# Designing a nanobody against a phage tail assembly chaperone

The target is a phage tail assembly chaperone from *Secundilactobacillus kimchicus*, possibly a single domain of it: MSDIIKIAVPELGLRKPREVVAKNKTVRRVWALQLQEVKLAQIQDEAMTSDEDAIKAYESVIKMLDDNEEFLVEVLKLTDKQKDALEELSQSEFARLNARVQMAIIHSEDSLAVSDEQAEPDTDPKLSDANA

The starting nanobody, numbered sequentially along its chain: EVQLVESGGGLVQPGGSLRLSCTASGMIPLNNKRGWYRQAPGNQRELAATINALGKTKYADSVKGRFTISRDKNTVYLQMNSLKPEDTAVYYCHLIRYFLVLFTDDYWGQGTQVTVSS

Modelled complex:
Amino acid sequence: MSDIIKIAVPELGLRKPREVVAKNKTVRRVWALQLQEVKLAQIQDEAMTSDEDAIKAYESVIKMLDDNEEFLVEVLKLTDKQKDALEELSQSEFARLNARVQMAIIHSEDSLAVSDEQAEPDTDPKLSDANA
Amino acid sequence: EVQLVESGGGLVQPGGSLRLSCTASGMIPLNNKRGWYRQAPGNQRELAATINALGKTKYADSVKGRFTISRDKNTVYLQMNSLKPEDTAVYYCHLIRYFLVLFTDDYWGQGTQVTVSS
């Protein structure tokens, strides 16, 4: 099937690439996670104005990290030992692995010479707030 | 791992226009920021324009109203109108990748020369 992706995960001690089926729900899950990250990057680029705003931002970052870890465990079918190895990665290692896996899944549909900006992000309905 | 290829520079008379292009390839998360910087001989590299993942733009005061940054697919453009001799510089495209708001890395193109001279 042209939907099957082989993803190397040497960071977790996997000797062979893990096979991932890029089902519609998996691809949509990746877009949702990517949108979550883009929204939080706005907070990073803009000054926070109150202690309440800062606390909400920290809670959102924690939730994002947890959601992305849960996604990696599920999509890569990690054992408990491999999940422990995932949690022992540095933040930089985790974030790079996460991006590589997620972009591989998205690009499995867009590998024919398109960018992630050509992907019709399901996030465009949220741009209506920017245009209001 | 990420490569940036600029094009569109050249020689143009004062008052003329040029459109620069920069195509990115490699692993590029949706959350990224593109920009154009320029460097005249003997000067520091300075910002001309940026555009973020949501399409929000920023411009240096020296180019406001004359330059327009836009993006389409993996390509970012800089439309430069009403060019002046002071705009003569090497123009570099810039890409910042964001990783889970935890860290960033960045990449630079090789640069393309813009010369505004009669």

All structures and binding outcomes here were computed, and none was tested experimentally.

## Round 1: Y98N

Y98N, in CDR3, was predicted to be harmless but no gain, and was not kept. The binder's Tyr98 only grazed the target's Glu37, and asparagine lightly brushed Glu37 and Ala41, so little direct contact was at stake.

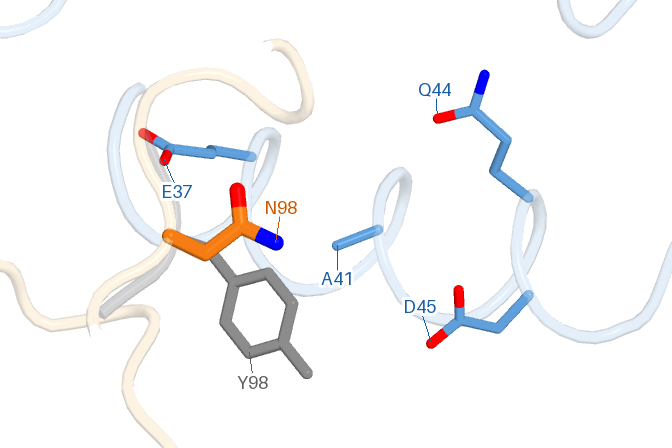
Y98N near target Glu37, Ala41, Gln44 and Asp45, with the old side chain gray, the new one orange and the target's residues blue. These views use one predicted model apiece and draw its polar contacts as dashes; some don't hold up in repeat predictions, and the text doesn't count them.

## Round 2: L54V and F103T

Together, L54V in CDR2 and F103T in CDR3 were predicted to improve binding, and this became the best design so far. Both smaller side chains gave up contact with the target: Val54 kept Gln42 but lost Val38, while Thr103 kept Ser92 but lost Ala95. However, the binder repositioned, and its Asn31 gained a hydrogen bond to target Glu37. Trimming bulk may have allowed a better seating, though neither mutation can be credited alone.

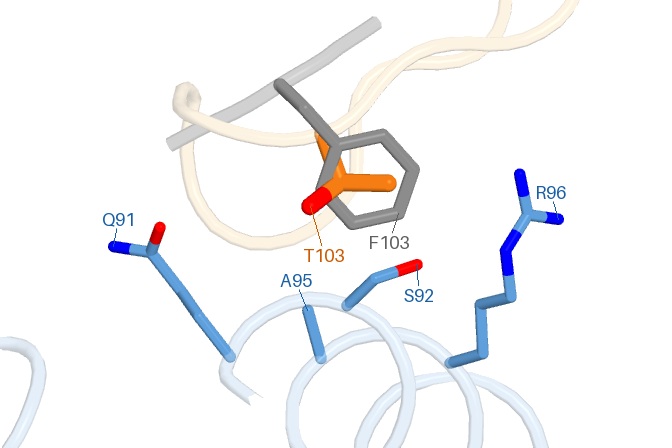
F103T with target Gln91, Ser92, Ala95 and Arg96.

## Round 3: Y98N

Repeated on the new background, Y98N came out far behind in the prediction and was dropped. The binder's Tyr98 had still only skimmed target Glu37, yet with asparagine the complex could not be modelled reliably. The contacts do not explain this, but a mutation's effect evidently can depend on the surrounding design.

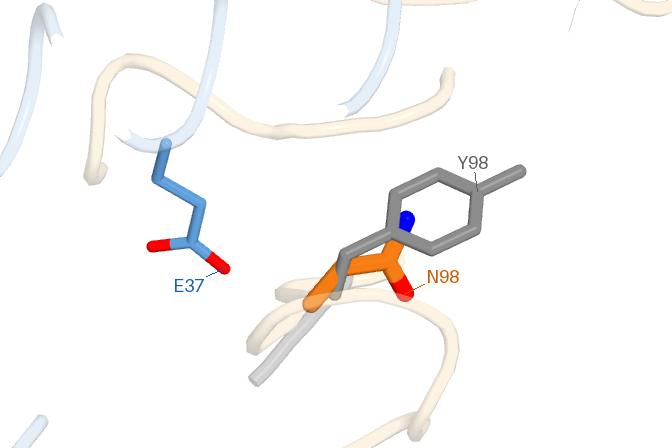
Y98N beside target Glu37.

## Round 4: N31F

N31F, in CDR1, was predicted to impair binding severely and was discarded. The binder's Asn31 had hydrogen-bonded to target Glu37 and rested against Val38; with phenylalanine, no dependable binding mode emerged. The ring cannot donate that hydrogen bond and may be too bulky here.

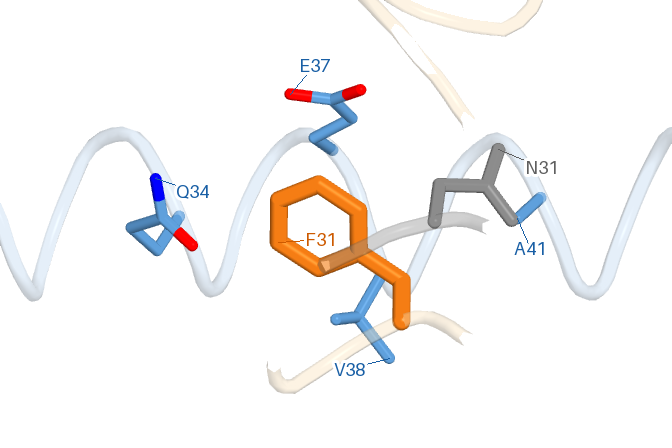
N31F among target Gln34, Glu37, Val38 and Ala41.

## Round 5: T104S

The CDR3 mutation T104S was predicted to be helpful and was carried forward. Threonine and serine alike made only glancing contact with target Arg96, so direct contacts do not account for the gain. The binder did settle differently, perhaps because losing a methyl group let the loop adjust.

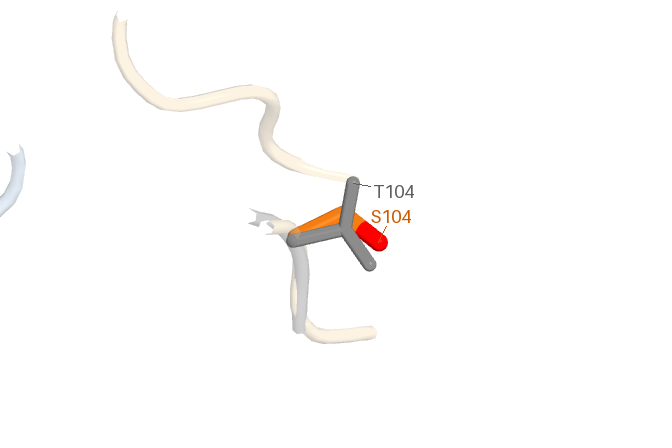
T104S, with no target residue close enough to be drawn.

## Round 6: V101L

V101L, also in CDR3, came out ahead in the prediction and joined the best design so far. By this stage the binder's Val101 lay against only target Ala41. Leucine kept that contact and also reached Glu37, Leu40 and Met64. Its extra length probably filled a largely hydrophobic space between target helices.

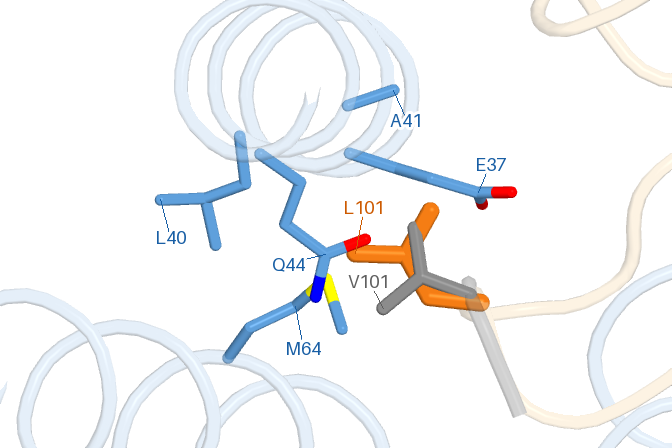
V101L with target Glu37, Leu40, Ala41, Gln44 and Met64.

## Round 7: F99E

The prediction put F99E far behind, and the CDR3 phenylalanine stayed. Its ring had covered Ala95, Arg96 and Ala99 on a target helix, whereas the glutamate variant could not be placed with confidence. Although glutamate can pair with arginine, this alanine-rich patch seems to need a broad nonpolar surface.

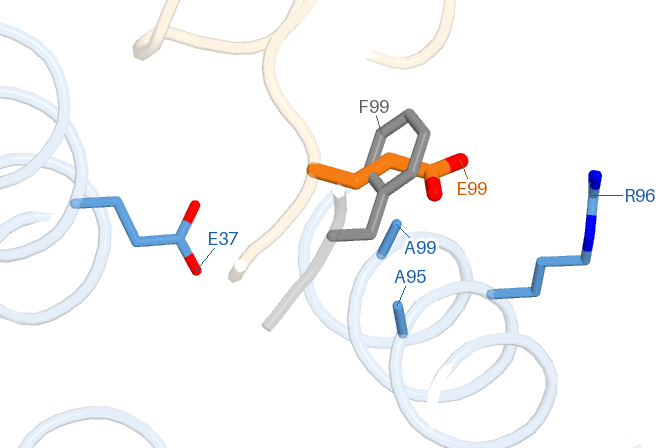
F99E with target Glu37, Ala95, Arg96 and Ala99.

## Round 8: F99L and S104R

Combining F99L and S104R in CDR3 was predicted to be very harmful, and neither was kept. Leu99 met the same target residues as phenylalanine, and Arg104, like serine, hardly reached target Arg96. Elsewhere, the binder's Asn31 lost its contact and hydrogen bond with Glu37, and its Leu100 left Leu65. New contacts, including binder Pro29 with target Met103, apparently did not compensate. This round alone could not separate the mutations' effects.

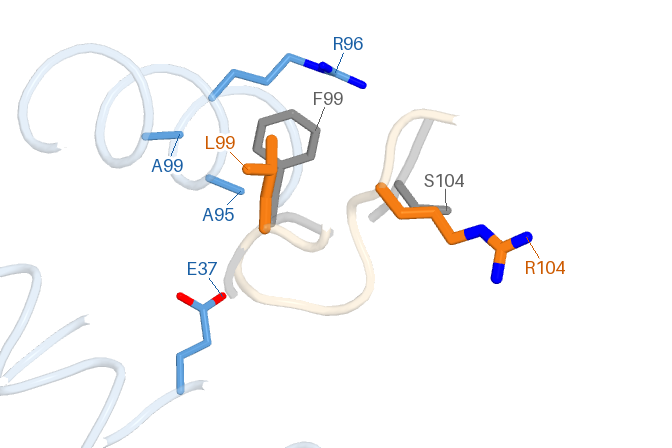
F99L and S104R with target Glu37, Ala95, Arg96 and Ala99.

## Round 9: K56T

K56T, in CDR2, was predicted to impair binding and was set aside. The binder's Lys56 had formed a salt bridge with target Glu46 in the starting design, but by now it merely brushed Gln42, as did threonine. These contacts leave the loss unexplained, though the positive charge may have helped near an acidic stretch of the target.

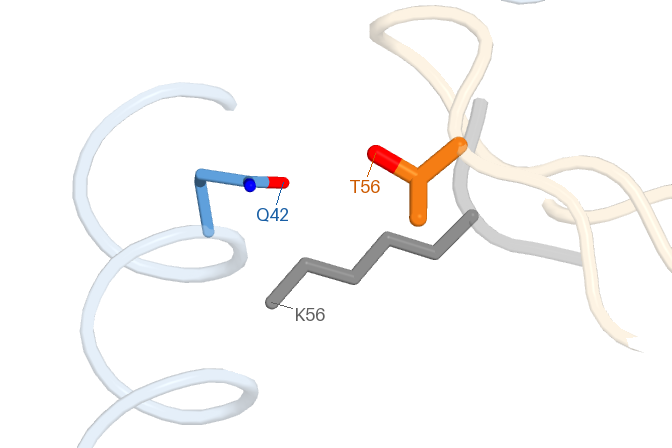
K56T beside target Gln42.

## Round 10: N31Y

N31Y came out far behind in the prediction and was rejected. Tyrosine leaned on target Val38 and Ala41 but lacked asparagine's hydrogen bond to Glu37. The binder moved, and although its Leu101 backbone gained a hydrogen bond to Glu37, its Ala53 left Val38 and its Leu100 left Leu65. Both aromatic replacements thus suggest that this CDR1 position suits a compact polar side chain.

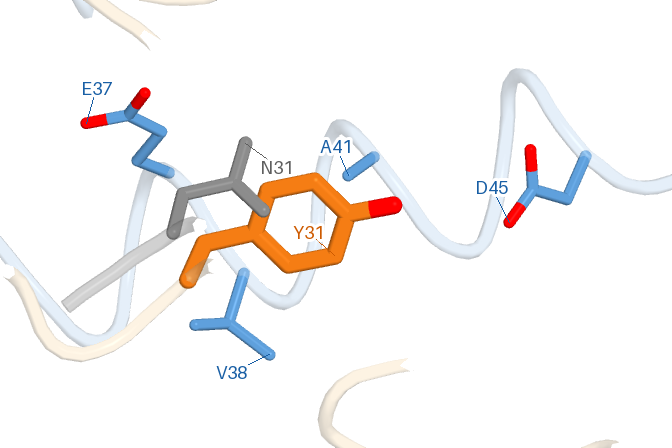
N31Y with target Glu37, Val38, Ala41 and Asp45.

## Round 11: N52S

Predicted binding was essentially unchanged by N52S in CDR2, and asparagine was retained. The binder's Asn52 had originally hydrogen-bonded to target Gln42 but now only skirted it, and serine made no consistent contact. There was probably little left to lose.

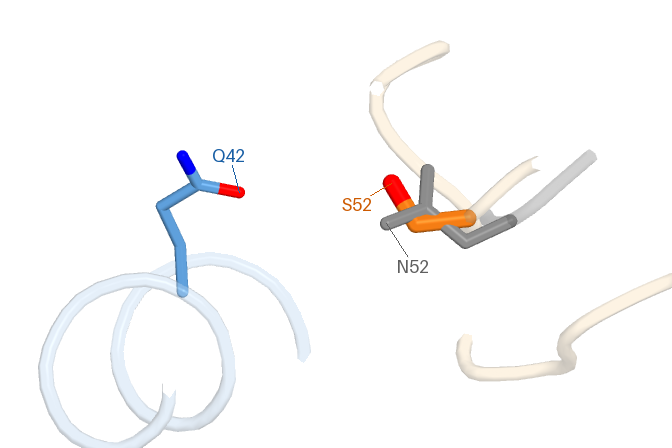
N52S beside target Gln42.

## Round 12: F99L

On its own, F99L was predicted to impair binding sharply and was not adopted. Leucine again touched target Ala95, Arg96 and Ala99, and some new contacts appeared elsewhere. However, the binder's Asn31 lost its hydrogen bond to Glu37, its Leu101 lost contact with that residue, and its Leu100 left Leu65. F99L therefore sufficed for a large predicted loss without S104R. The flat ring may hold the neighbouring binder residues in place in a way leucine cannot.

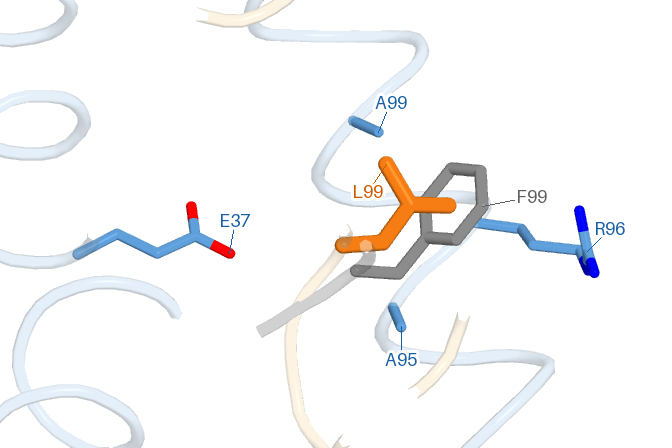
F99L with target Glu37, Ala95, Arg96 and Ala99.

## Round 13: L100V

L100V, in CDR3, was predicted to be very harmful, so leucine remained. The binder's Leu100 had nestled among target Met64, Leu65, Asn68, Phe94, Ala95 and Asn98, with its backbone hydrogen-bonded to Glu37. With valine, the binder's placement became uncertain. The shorter, beta-branched side chain probably could not fill this pocket.

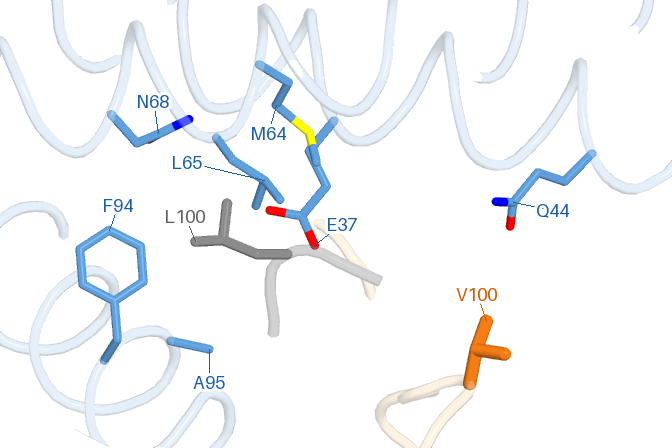
L100V laid onto the earlier design's pose, with target Glu37, Gln44, Met64, Leu65, Asn68, Phe94 and Ala95.

## Round 14: T103V

A large drop in predicted binding followed T103V, and it was not kept. The binder's Thr103 had rested against target Ser92, while valine found no lasting contact. Binder Leu30 also left Val38 and Phe99 left Ala95, though the Leu101 backbone gained a hydrogen bond to Glu37. Threonine and valine are similar in shape, so the hydroxyl may matter in this design, although no hydrogen bond from it to the target was seen.

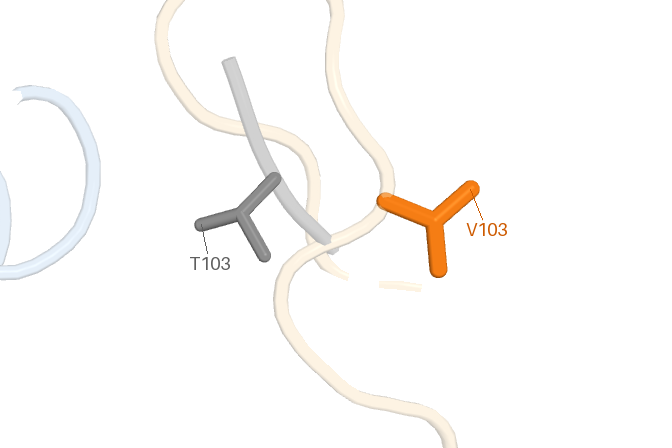
T103V with the old binder laid onto the new pose, and no target residue close enough to be drawn.

## Round 15: L30K

L30K, in CDR1, was predicted to impair binding greatly and was discarded. The binder's Leu30 had sat against target Trp31, Gln34, Leu35 and Val38, with a backbone hydrogen bond to Gln34. The lysine variant gave no trustworthy complex, plausibly because a charge is costly on this mostly hydrophobic helix face.

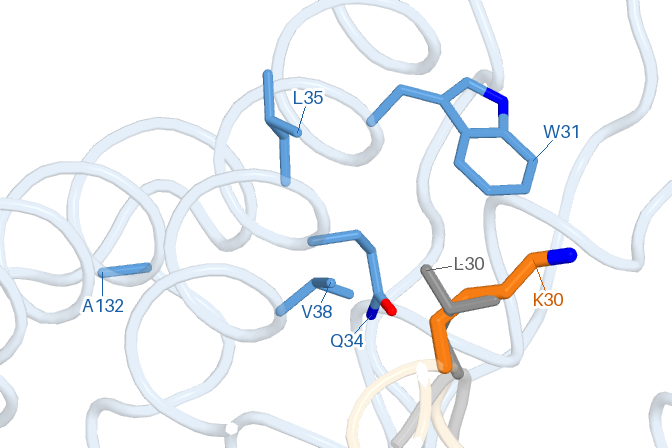
L30K with target Trp31, Gln34, Leu35, Val38 and Ala132.

## Round 16: F99T and L102S

The CDR3 pair F99T and L102S came out far behind in the prediction and was dropped. The binder's Phe99 had covered target Ala95, Arg96 and Ala99, and its Leu102 had touched Leu65, Gln91 and Ala95. With small polar residues at both positions, no convincing arrangement was found. Lost nonpolar surface is the likely cause, but the share due to L102S is unknown.

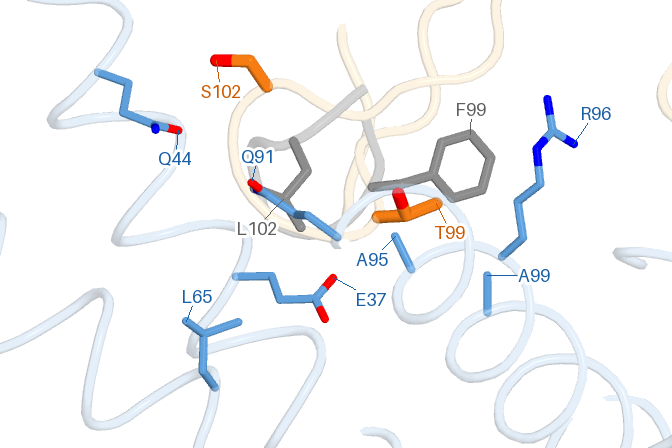
F99T and L102S with target Glu37, Gln44, Leu65, Gln91, Ala95, Arg96 and Ala99.

## The final design

The best design overall came from round 6 and carried L54V, F103T, T104S and V101L. It was predicted to bind far better than the starting nanobody, with a confidently modelled interface.

Its sequence: EVQLVESGGGLVQPGGSLRLSCTASGMIPLNNKRGWYRQAPGNQRELAATINAVGKTKYADSVKGRFTISRDKNTVYLQMNSLKPEDTAVYYCHLIRYFLLLTSDDYWGQGTQVTVSS

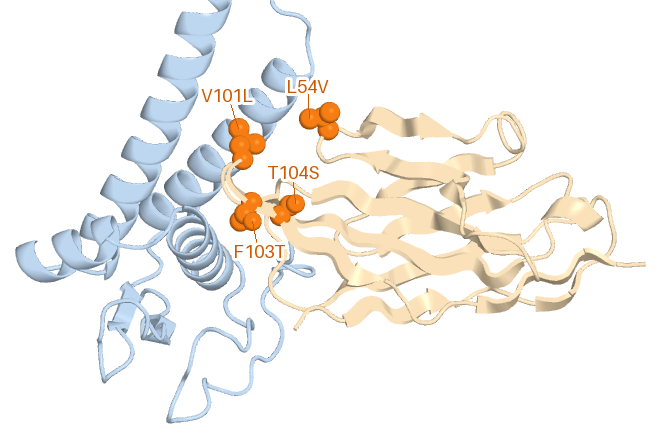
The final complex, with the target pale blue, the binder pale orange and the side chains that differ from the start as orange spheres.

## What this target wants from a binder

The predictions favored a hydrophobic CDR3 segment set against the target's helices. It needed the ring of Phe99 over target Ala95, Arg96 and Ala99, Leu100 in the pocket around Met64, Leu65 and Phe94, and Leu101 reaching Leu40 and Met64. In CDR1, they favored nonpolar Leu30 against target Trp31, Leu35 and Val38, and compact Asn31 hydrogen-bonded to Glu37.

At the binder's edges, they favored Ser104 over threonine, Thr103 over valine, and keeping Tyr98 and Lys56. The binder's Met27 and Leu102 added nonpolar contacts and its Asp105 formed a salt bridge with target Arg96, but none was tested alone.

The predictions argued against a charged residue at binder position 30, aromatic bulk at 31, loss of the ring at 99, and a shorter side chain at 100 or 101.